Side-chain substitutions in a nanobody against the hydrolase PcbD

The surface covered by this nanobody lay across helices and neighbouring loops of PcbD, a 2-hydroxy-6-oxo-6-phenylhexa-2,4-dienoic acid hydrolase from Archaeoglobaceae. It mixed methionine, phenylalanine and other nonpolar side chains with charged groups and exposed backbone.

Target sequence: MKKIQAMRFGFFDSDGLKLRYFECGEGEPLILIHGLGDCIEGWTFQYDDFSKHFRVVALDLRGFGMSDVPESISVEDFARDVKNLIDHLGIERANLLGLSMGGVVCMEFYRQYPEMVKSLVLANTLHKLPDAGRAMFEQRLKLLESSPDMTQIAEFIAEMSIHQDRPELKELVKTIIRKNNKEFYTKVTAELGRINYEDLLPKIEVPTLVITAEFDVTTPPALGREIASLIPKCDIPN

Starting nanobody sequence: QVQLVESGGGLVQAEGSLRLSCLVSGDISTMSVLGWYRQAPGKQREFVARIVADIRIEYADSVRGRFTISKDNSKKTLYLQMGSLQPEDTAVYYCRLFQFVTYWGQGTQVTVSS

Backbone model:
């Protein structure tokens, strides 16, 4: 019988910042990288199942969760957070799973440290901001820039992301997003509008799984199919 | 400020049909959530149906299969086609637009007689 075992919480140093991590389970390392505005608690419903098969490791990227908030950010900085965590834990190669922004971080991590990647899971993510998504991105950025805090963006994200018959989940999402530092969240949002990993994807040589959600309005399934079409050793489930 | 004007309400007999319209003063062709809510006397306002960013359509369980939400971007109009109406569908029906903030219409009365 297996349960969540070997649970450890801790902090590690990344460029002088104190960042939070959580790990559970045993076996092959699986690194979970959260999306914009999320944290290690966002994986709550996955830890039990994943830890039956993996040594699961999750972090709060800089500026999120209980990790320190820096003044500036780049996607390269997020990738270095993951690198520094992996080094802190003595891991040589790992499976990486990135959700949304976390998928972008996975791509940047592979660009900088390809030898440390065993496989990739890219869930509900993007390799560039598609033309079709430009309007929503601009709307989100305007709302952030004009808002005094995270309240309105939390409402926006919950409305766009959560089905109307799930009011408890809508409130949970709003609570998580509201806790973010607005200035930092805005900087990260702007950074995500400038990324482009189109040239990297054909160079990814590790097994890769792309996961999409049928009703995802921010990263629609067609975008995942584009990512999968560019990566040589890629599966995308129906 | 965006304005929403509902129309099409009225008195109808049970099992009848009715089509509600909501004219929106702003553009509805992109990044918006458009929906219908209703409020019966003495009850809380409840969700009926919505269209999220032209990608996702959602219905309350109580109306699924009987109501159809749609929109016409060129006419800036949201519709609710209501069929197989029952007395329990009696309510004031409100149009909602969400873009940056929520906008509500004034409501239109639907009364279903037995």
């Amino acid at each position: 019988m297996k349960k969540i075992q070997a649970m450890r919480f801790g902090f590690f140093d990344s460029d002088g910042l104190k960042l939070r991590y959580f790990e559970c389970g045993e076996g092959e390392p699986l690194i979970l990288i959260h999306g914009l505005g999320d944290c290690i608690e966002g994986w709550t419903f996955q830890y039990d199942d994943f830890s039956k098969h993996f040594r699961v490791v999750a972090l709060d990227l800089r500026g999120f969760g209980m990790s320190d908030v820096p003044e500036s950010i780049s996607v390269e900085d997020f990738a270095r957070d993951v690198k520094n965590l992996i080094d802190h834990l003595g891991i040589e190669r790992a499976n990486l799973l990135g959700l949304s922004m976390g998928g972008v971080v996975c791509m940047e991590f592979y660009r900088q440290y390809p030898e440390m990647v065993k496989s990739l899971v890219l869930a509900n993510t993007l390799h560039k901001l598609p033309d079709a998504g430009r309007a929503m991105f601009e709307q989100r950025l305007k709302l952030l820039e004009s808002s005094p805090d995270m309240t309105q963006i939390a409402e926006f994200i919950a409305e766009m992301s959560i089905h109307q018959d799930r009011p408890e989940l809508k409130e949970l999402v709003k609570t998580i997003i509201r806790k973010n530092n607005k200035e930092f969240y805005t900087k990260v949002t702007a950074e995500l509008g400038r990324i482009n990993y189109e040239d990297l994807l054909p160079k990814i040589e590790v097994p890769t799984l792309v996961i999409t959600a049928e009703f995802d309005v921010t990263t629609p399934p067609a975008l995942g199919r584009e990512i999968a079409s560019l990566i040589p050793k890629c599966d995308i489930p129906n | 400020q965006v304005q929403l004007v509902e129309s099409g309400g009225g008195l109808v007999q049970a099992e009848g049909s009715l089509r509600l319209s909501c004219l929106v003063s702003g553009d509805i062709s992109t990044m918006s959530v458009l929906g219908w809510y209703r409020q019966a006397p003495g009850k809380q306002r409840e969700f009926v149906a919505r269209i999220v960013a032209d990608i996702r359509i959602e219905y309350a369980d109580s109306v699924r299969g009987r109501f159809t939400i749609s929109k016409d971007n060129s006419k800036k109009t949201l519709y609710l086609q209501m069929g197989s109406l029952q007395p329990e569908d009696t309510a004031v029906y409100y149009c909602r637009l969400f873009q940056f903030v929520t906008y509500w219409g004034q409501g239109t009365q639907v009364t279903v007689s037995s």

Numbering is sequential along each chain and follows no antibody scheme; every residue cited from 135 upward belongs to the target. All structures and binding effects described here were computed, and would need confirming by experiment.

At the start, Met31 in the binder's first recognition loop, CDR1, rested on target Met136. CDR2 met the target around Glu159 to Gln164 and at Phe215 and Val217, while CDR3 lay against the helices. Each candidate was compared with the parent sequence, meaning the best design up to that point.

Once the binder acquired alanine in place of Val33, the complex was predicted to be more stable. This CDR1 valine had only grazed target Glu159 and Met160, and alanine just brushed Met160. Elsewhere, binder Tyr37 took over from Arg50 in hydrogen bonding to target Gln164, and Arg50 no longer sat near the like-charged target Lys170. The smaller side chain may have let its neighbours settle more comfortably. Ala33 was carried forward.

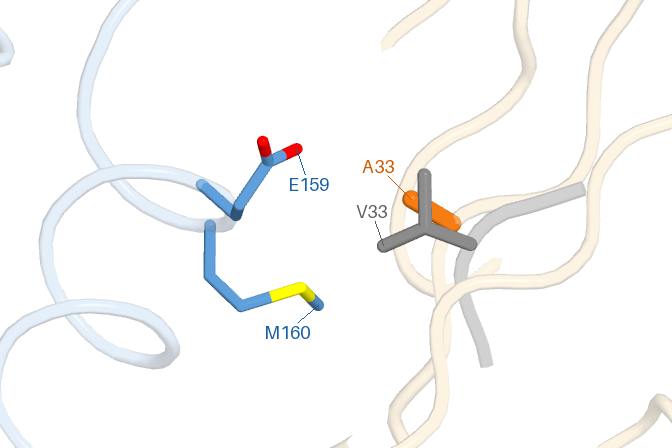
Alanine (orange) in place of Val33 (gray), with target Glu159 and Met160 (blue). Only one of the repeated predictions is pictured each time, with dashes for its possible hydrogen bonds; some don't hold up in repeat predictions, and the text doesn't count them.

The candidate with glutamate in place of Met31 was expected to engage the target about as well as the parent sequence. Glutamate kept methionine's contacts with target Met136, Phe156 and Met160 and added a salt bridge to Arg140. The cost of drawing a charge out of water may have cancelled that gain, and the substitution was not kept.

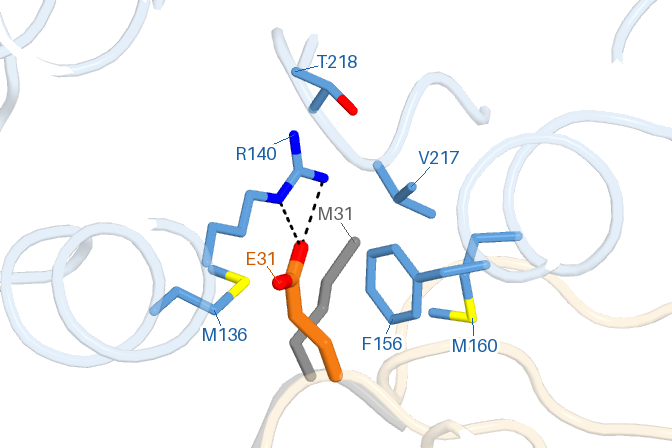
Glutamate in place of Met31, with target Met136, Arg140, Phe156 and Met160.

What arginine in place of Phe98 did was reduce predicted binding. The CDR3 ring had lain against target Glu155, Phe156 and Glu159, whereas arginine reached only Glu159. It formed a salt bridge there, but this apparently could not repay the lost aromatic packing.

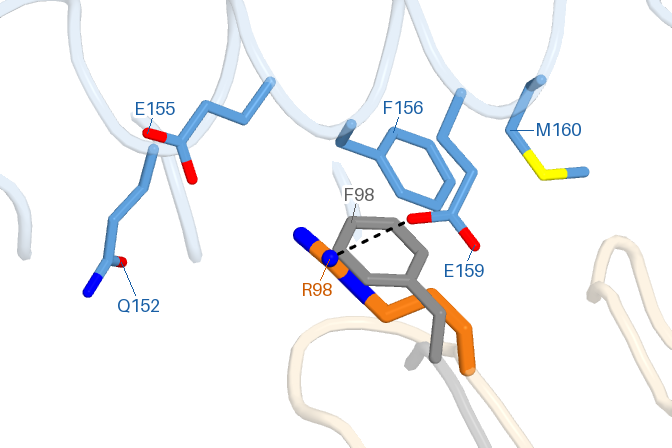
Arginine in place of Phe98, with target Glu155, Phe156 and Glu159.

With histidine in place of Glu58, modelled binding was greatly reduced. In CDR2, the glutamate had rested against target His163 and hydrogen bonded to the backbone of Gln164. Histidine may have been unable to reproduce that bond, but the candidate could not be placed reliably on the target, so its contacts were unknown.

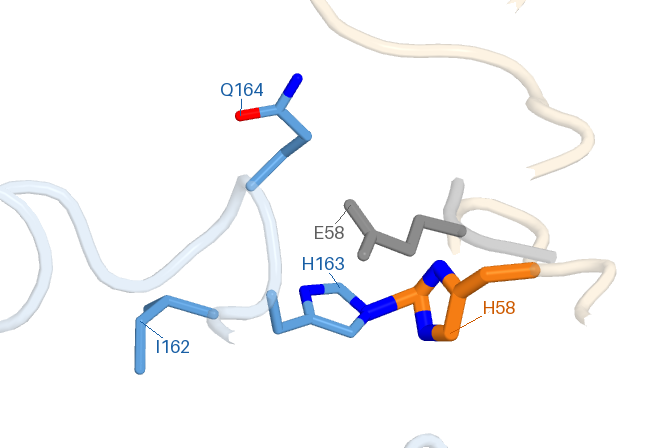
Histidine in place of Glu58, with target Ile162, His163 and Gln164.

As far as binding went, leucine in place of Val52 was predicted to be detrimental. This CDR2 valine touched target Met160, and leucine reached Val217 as well. The added contact did not explain the loss, though the longer side chain may have fitted the space poorly.

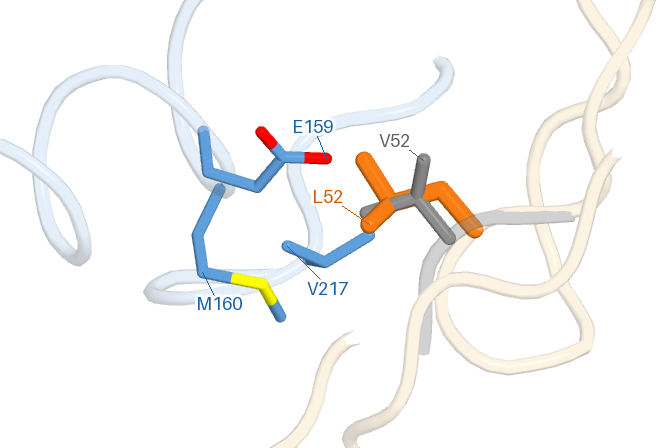
Leucine in place of Val52, with target Met160 and Val217.

Given proline in place of Ser29 and glutamate in place of Met31, the binder was computed to form about as stable a complex as before. Ser29 in CDR1 had made no lasting contact, and proline only skimmed target Gln139. Glutamate again paired with target Arg140 while preserving the nonpolar contacts. Neither substitution was adopted.

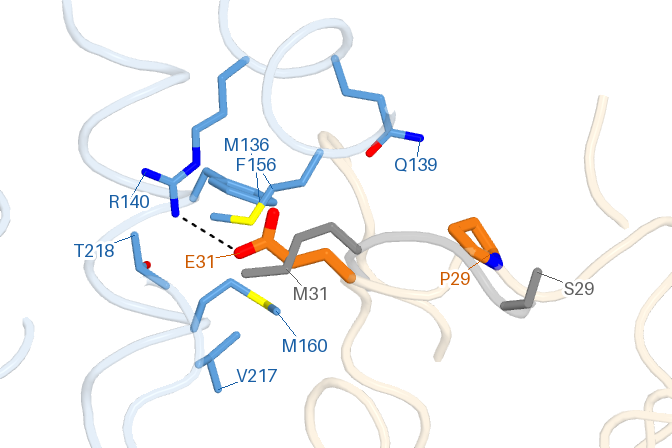
Proline in place of Ser29 and glutamate in place of Met31, with target Met136, Gln139 and Arg140.

For the candidate with arginine in place of Glu58, predicted engagement faded sharply. No dependable arrangement of the complex emerged to compare with glutamate's hold on target His163 and Gln164. Arginine is longer, oppositely charged and a hydrogen bond donor, so it probably could not stand in for a carboxylate accepting a bond from the backbone.

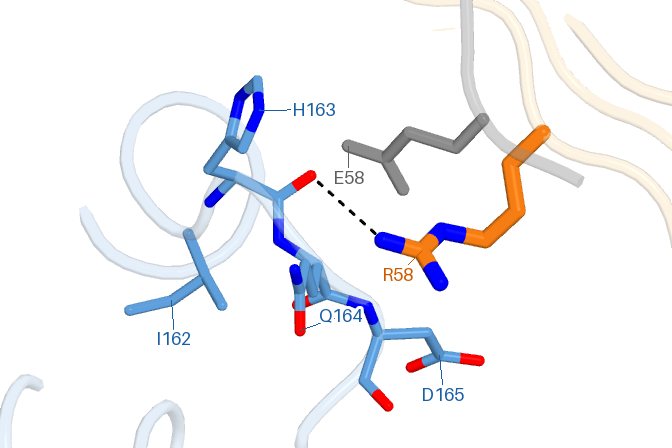
Arginine in place of Glu58, with target His163, Gln164 and Asp165.

The joint effect of leucine in place of Val52 and valine in place of Phe98 was to cut computed binding severely. Leucine again touched target Met160 and Val217, but Val98 kept only Glu159, giving up Glu155 and Phe156. Binder Arg56 also lost its hydrogen bond to the Met160 backbone. Since leucine alone had cost less, removing the ring probably deepened the loss.

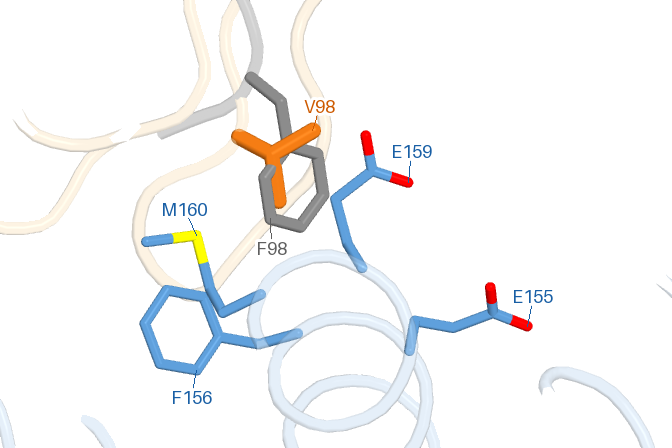
Valine in place of Phe98, with target Glu155, Phe156 and Glu159.

With threonine in place of Arg56, binding was expected to weaken. The CDR2 arginine had hydrogen bonded to the backbone of target Met160 and Phe215. Threonine still touched Phe215 but made neither bond, presumably for lack of reach, and neighbouring binder Ile55 came away from Phe215 and Val217.

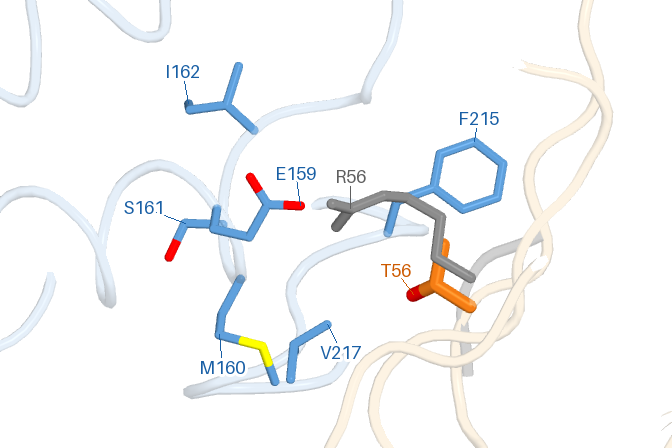
Threonine in place of Arg56, with target Met160, Phe215 and Val217.

In terms of predicted binding, valine in place of Thr30 together with glutamate in place of Met31 was beneficial. Threonine had made no persistent contact, whereas the similarly shaped but nonpolar valine settled on target Ala135 and Met136. Glu31 retained methionine's packing, paired with target Arg140 and made a hydrogen bond through its backbone to Gln139. Glutamate alone had been neutral, so the gain appeared to require valine. Both CDR1 substitutions entered the parent sequence.

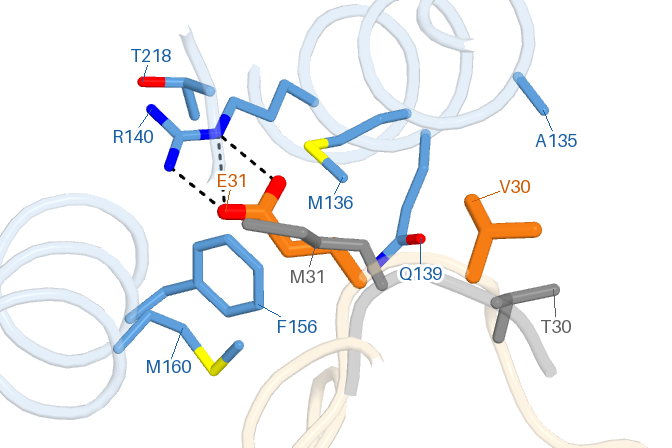
Valine in place of Thr30 and glutamate in place of Met31, with target Ala135, Met136, Gln139 and Arg140.

When the binder then received methionine in place of Glu31, the modelled complex was less stable. Methionine kept the backbone hydrogen bond and spread its packing to target Gln139 and Val217, but the salt bridge to Arg140 disappeared. Glutamate thus seemed useful alongside Val30, although it had offered no advantage beside threonine, and it stayed.

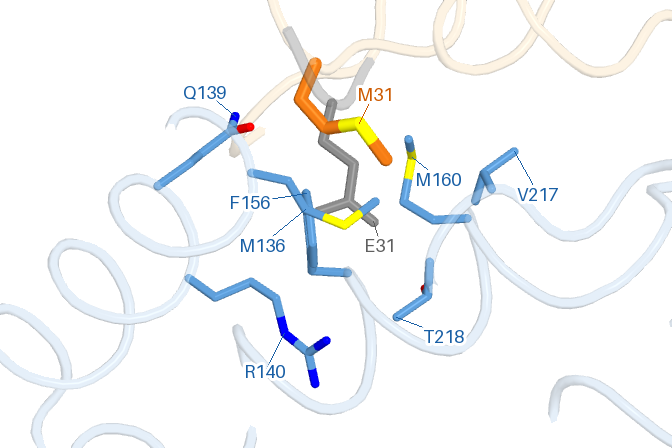
Methionine in place of Glu31, with target Gln139, Arg140 and Val217.

In the candidate carrying tryptophan in place of Gln99, expected engagement fell steeply. The CDR3 glutamine had made only glancing contact with target Phe156. A bulky indole might have disturbed the loop, but the resulting complex was too uncertain to show a cause.

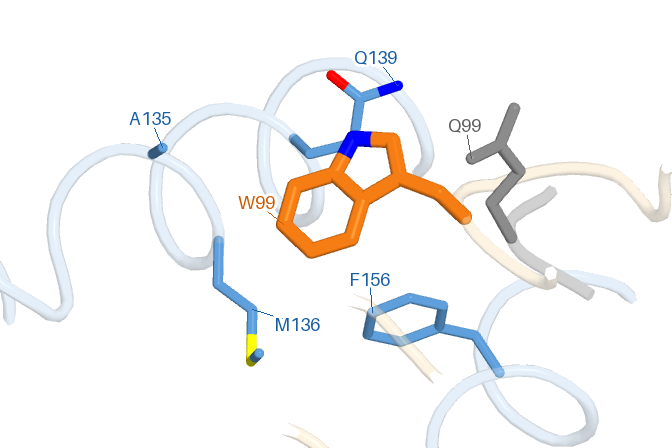
Tryptophan in place of Gln99, with target Met136, Gln139 and Phe156.

What arginine in place of Ile55 did was lower predicted affinity. The CDR2 isoleucine had covered target Phe215 and Val217, and arginine kept only Phe215. Binder Phe100 also shifted from target Gln139 to Gln152. A branched hydrocarbon probably suited the nonpolar pair better than a long, charged side chain did.

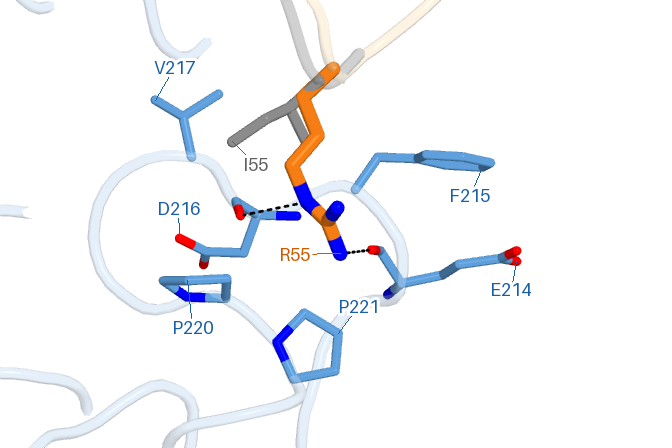
Arginine in place of Ile55, with target Phe215 and Val217.

With threonine in place of Tyr59 and leucine in place of Gln99, computed binding was much reduced. Tyr59 in CDR2 had lightly touched target His163 and Asp165, and threonine brushed only His163, while leucine lost glutamine's faint contact with Phe156. In CDR1, Val30 parted from target Ala135 and Met136, and Glu31 from Met160. The damage therefore looked indirect, and could not be assigned to either substitution alone.

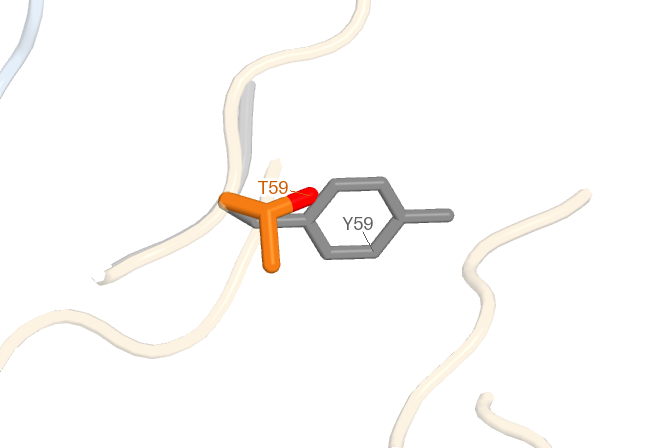
Threonine in place of Tyr59, with no target residue near enough to be drawn.

As for binding the target, tryptophan in place of Phe100 was predicted to be roughly neutral. The CDR3 phenylalanine had leaned on target Gln139 and Leu143, with a hydrogen bond from its backbone to Gln152. Tryptophan left Gln139, covered Leu143, Gln152, Ile153 and Phe156, and also hydrogen bonded to Gln152. The broader contact brought no evident gain, and Phe100 remained.

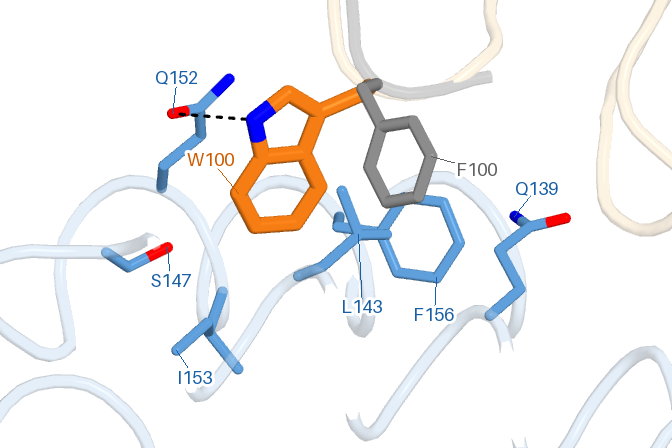
Tryptophan in place of Phe100, with target Leu143, Gln152, Ile153 and Phe156.

On acquiring tyrosine in place of Phe98, the binder was predicted to form a more stable complex. Both rings lay against target Phe156, Glu159 and Met160, and the added hydroxyl showed no hydrogen bond to the target. Nearby, however, binder Phe100 exchanged its contact with Gln139 for packing against Gln152, Ile153 and Phe156, so the benefit may have come from a reseating of CDR3. Tyr98 was kept.

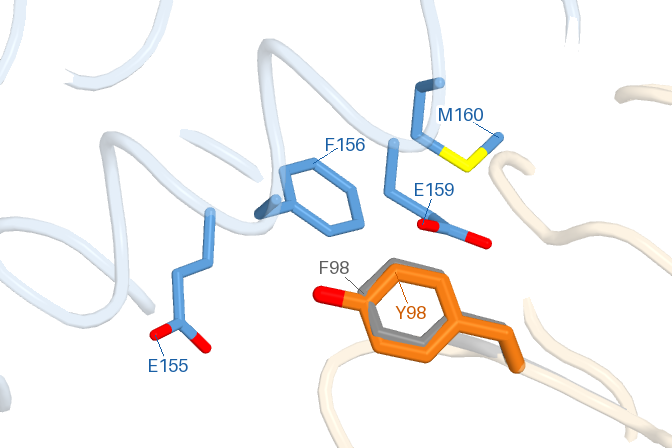
Tyrosine in place of Phe98, with target Phe156, Glu159 and Met160.

The best design overall thus carried valine in place of Thr30, glutamate in place of Met31, alanine in place of Val33 and tyrosine in place of Phe98. It was predicted to bind far better than the starting nanobody, and its interface was modelled with confidence.

Final nanobody sequence: QVQLVESGGGLVQAEGSLRLSCLVSGDISVESALGWYRQAPGKQREFVARIVADIRIEYADSVRGRFTISKDNSKKTLYLQMGSLQPEDTAVYYCRLYQFVTYWGQGTQVTVSS

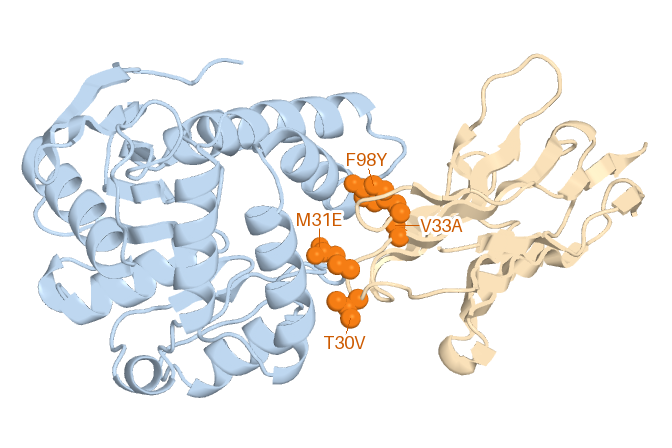
The final complex, with the target pale blue, the binder pale orange and the side chains that differ from the start as orange spheres.

Against the target's helices, the predictions favored nonpolar Val30 on Ala135 and Met136, combined with acidic Glu31 beside Arg140 and a small side chain at binder position 33. They also favored aromatic rings in CDR3: tyrosine at 98 over target Phe156, Glu159 and Met160, and phenylalanine or tryptophan at 100 near Leu143 and Ile153. Binder Arg50 and Arg96, both paired with target Glu159, were never varied, nor were Tyr37 and Phe47 beside Gln164.

In CDR2, the predictions favored compact valine at 52 against target Met160, nonpolar isoleucine at 55 against Phe215 and Val217, and Arg56 and Glu58 for their hydrogen bonds to the target backbone. They weighed against histidine or arginine at 58, shortening Arg56, removing the ring at 98, enlarging Val52 and putting a positive charge at 55. Gln99 also seemed best left alone despite its slight contact. An extra contact or salt bridge did not by itself ensure better predicted binding on this surface.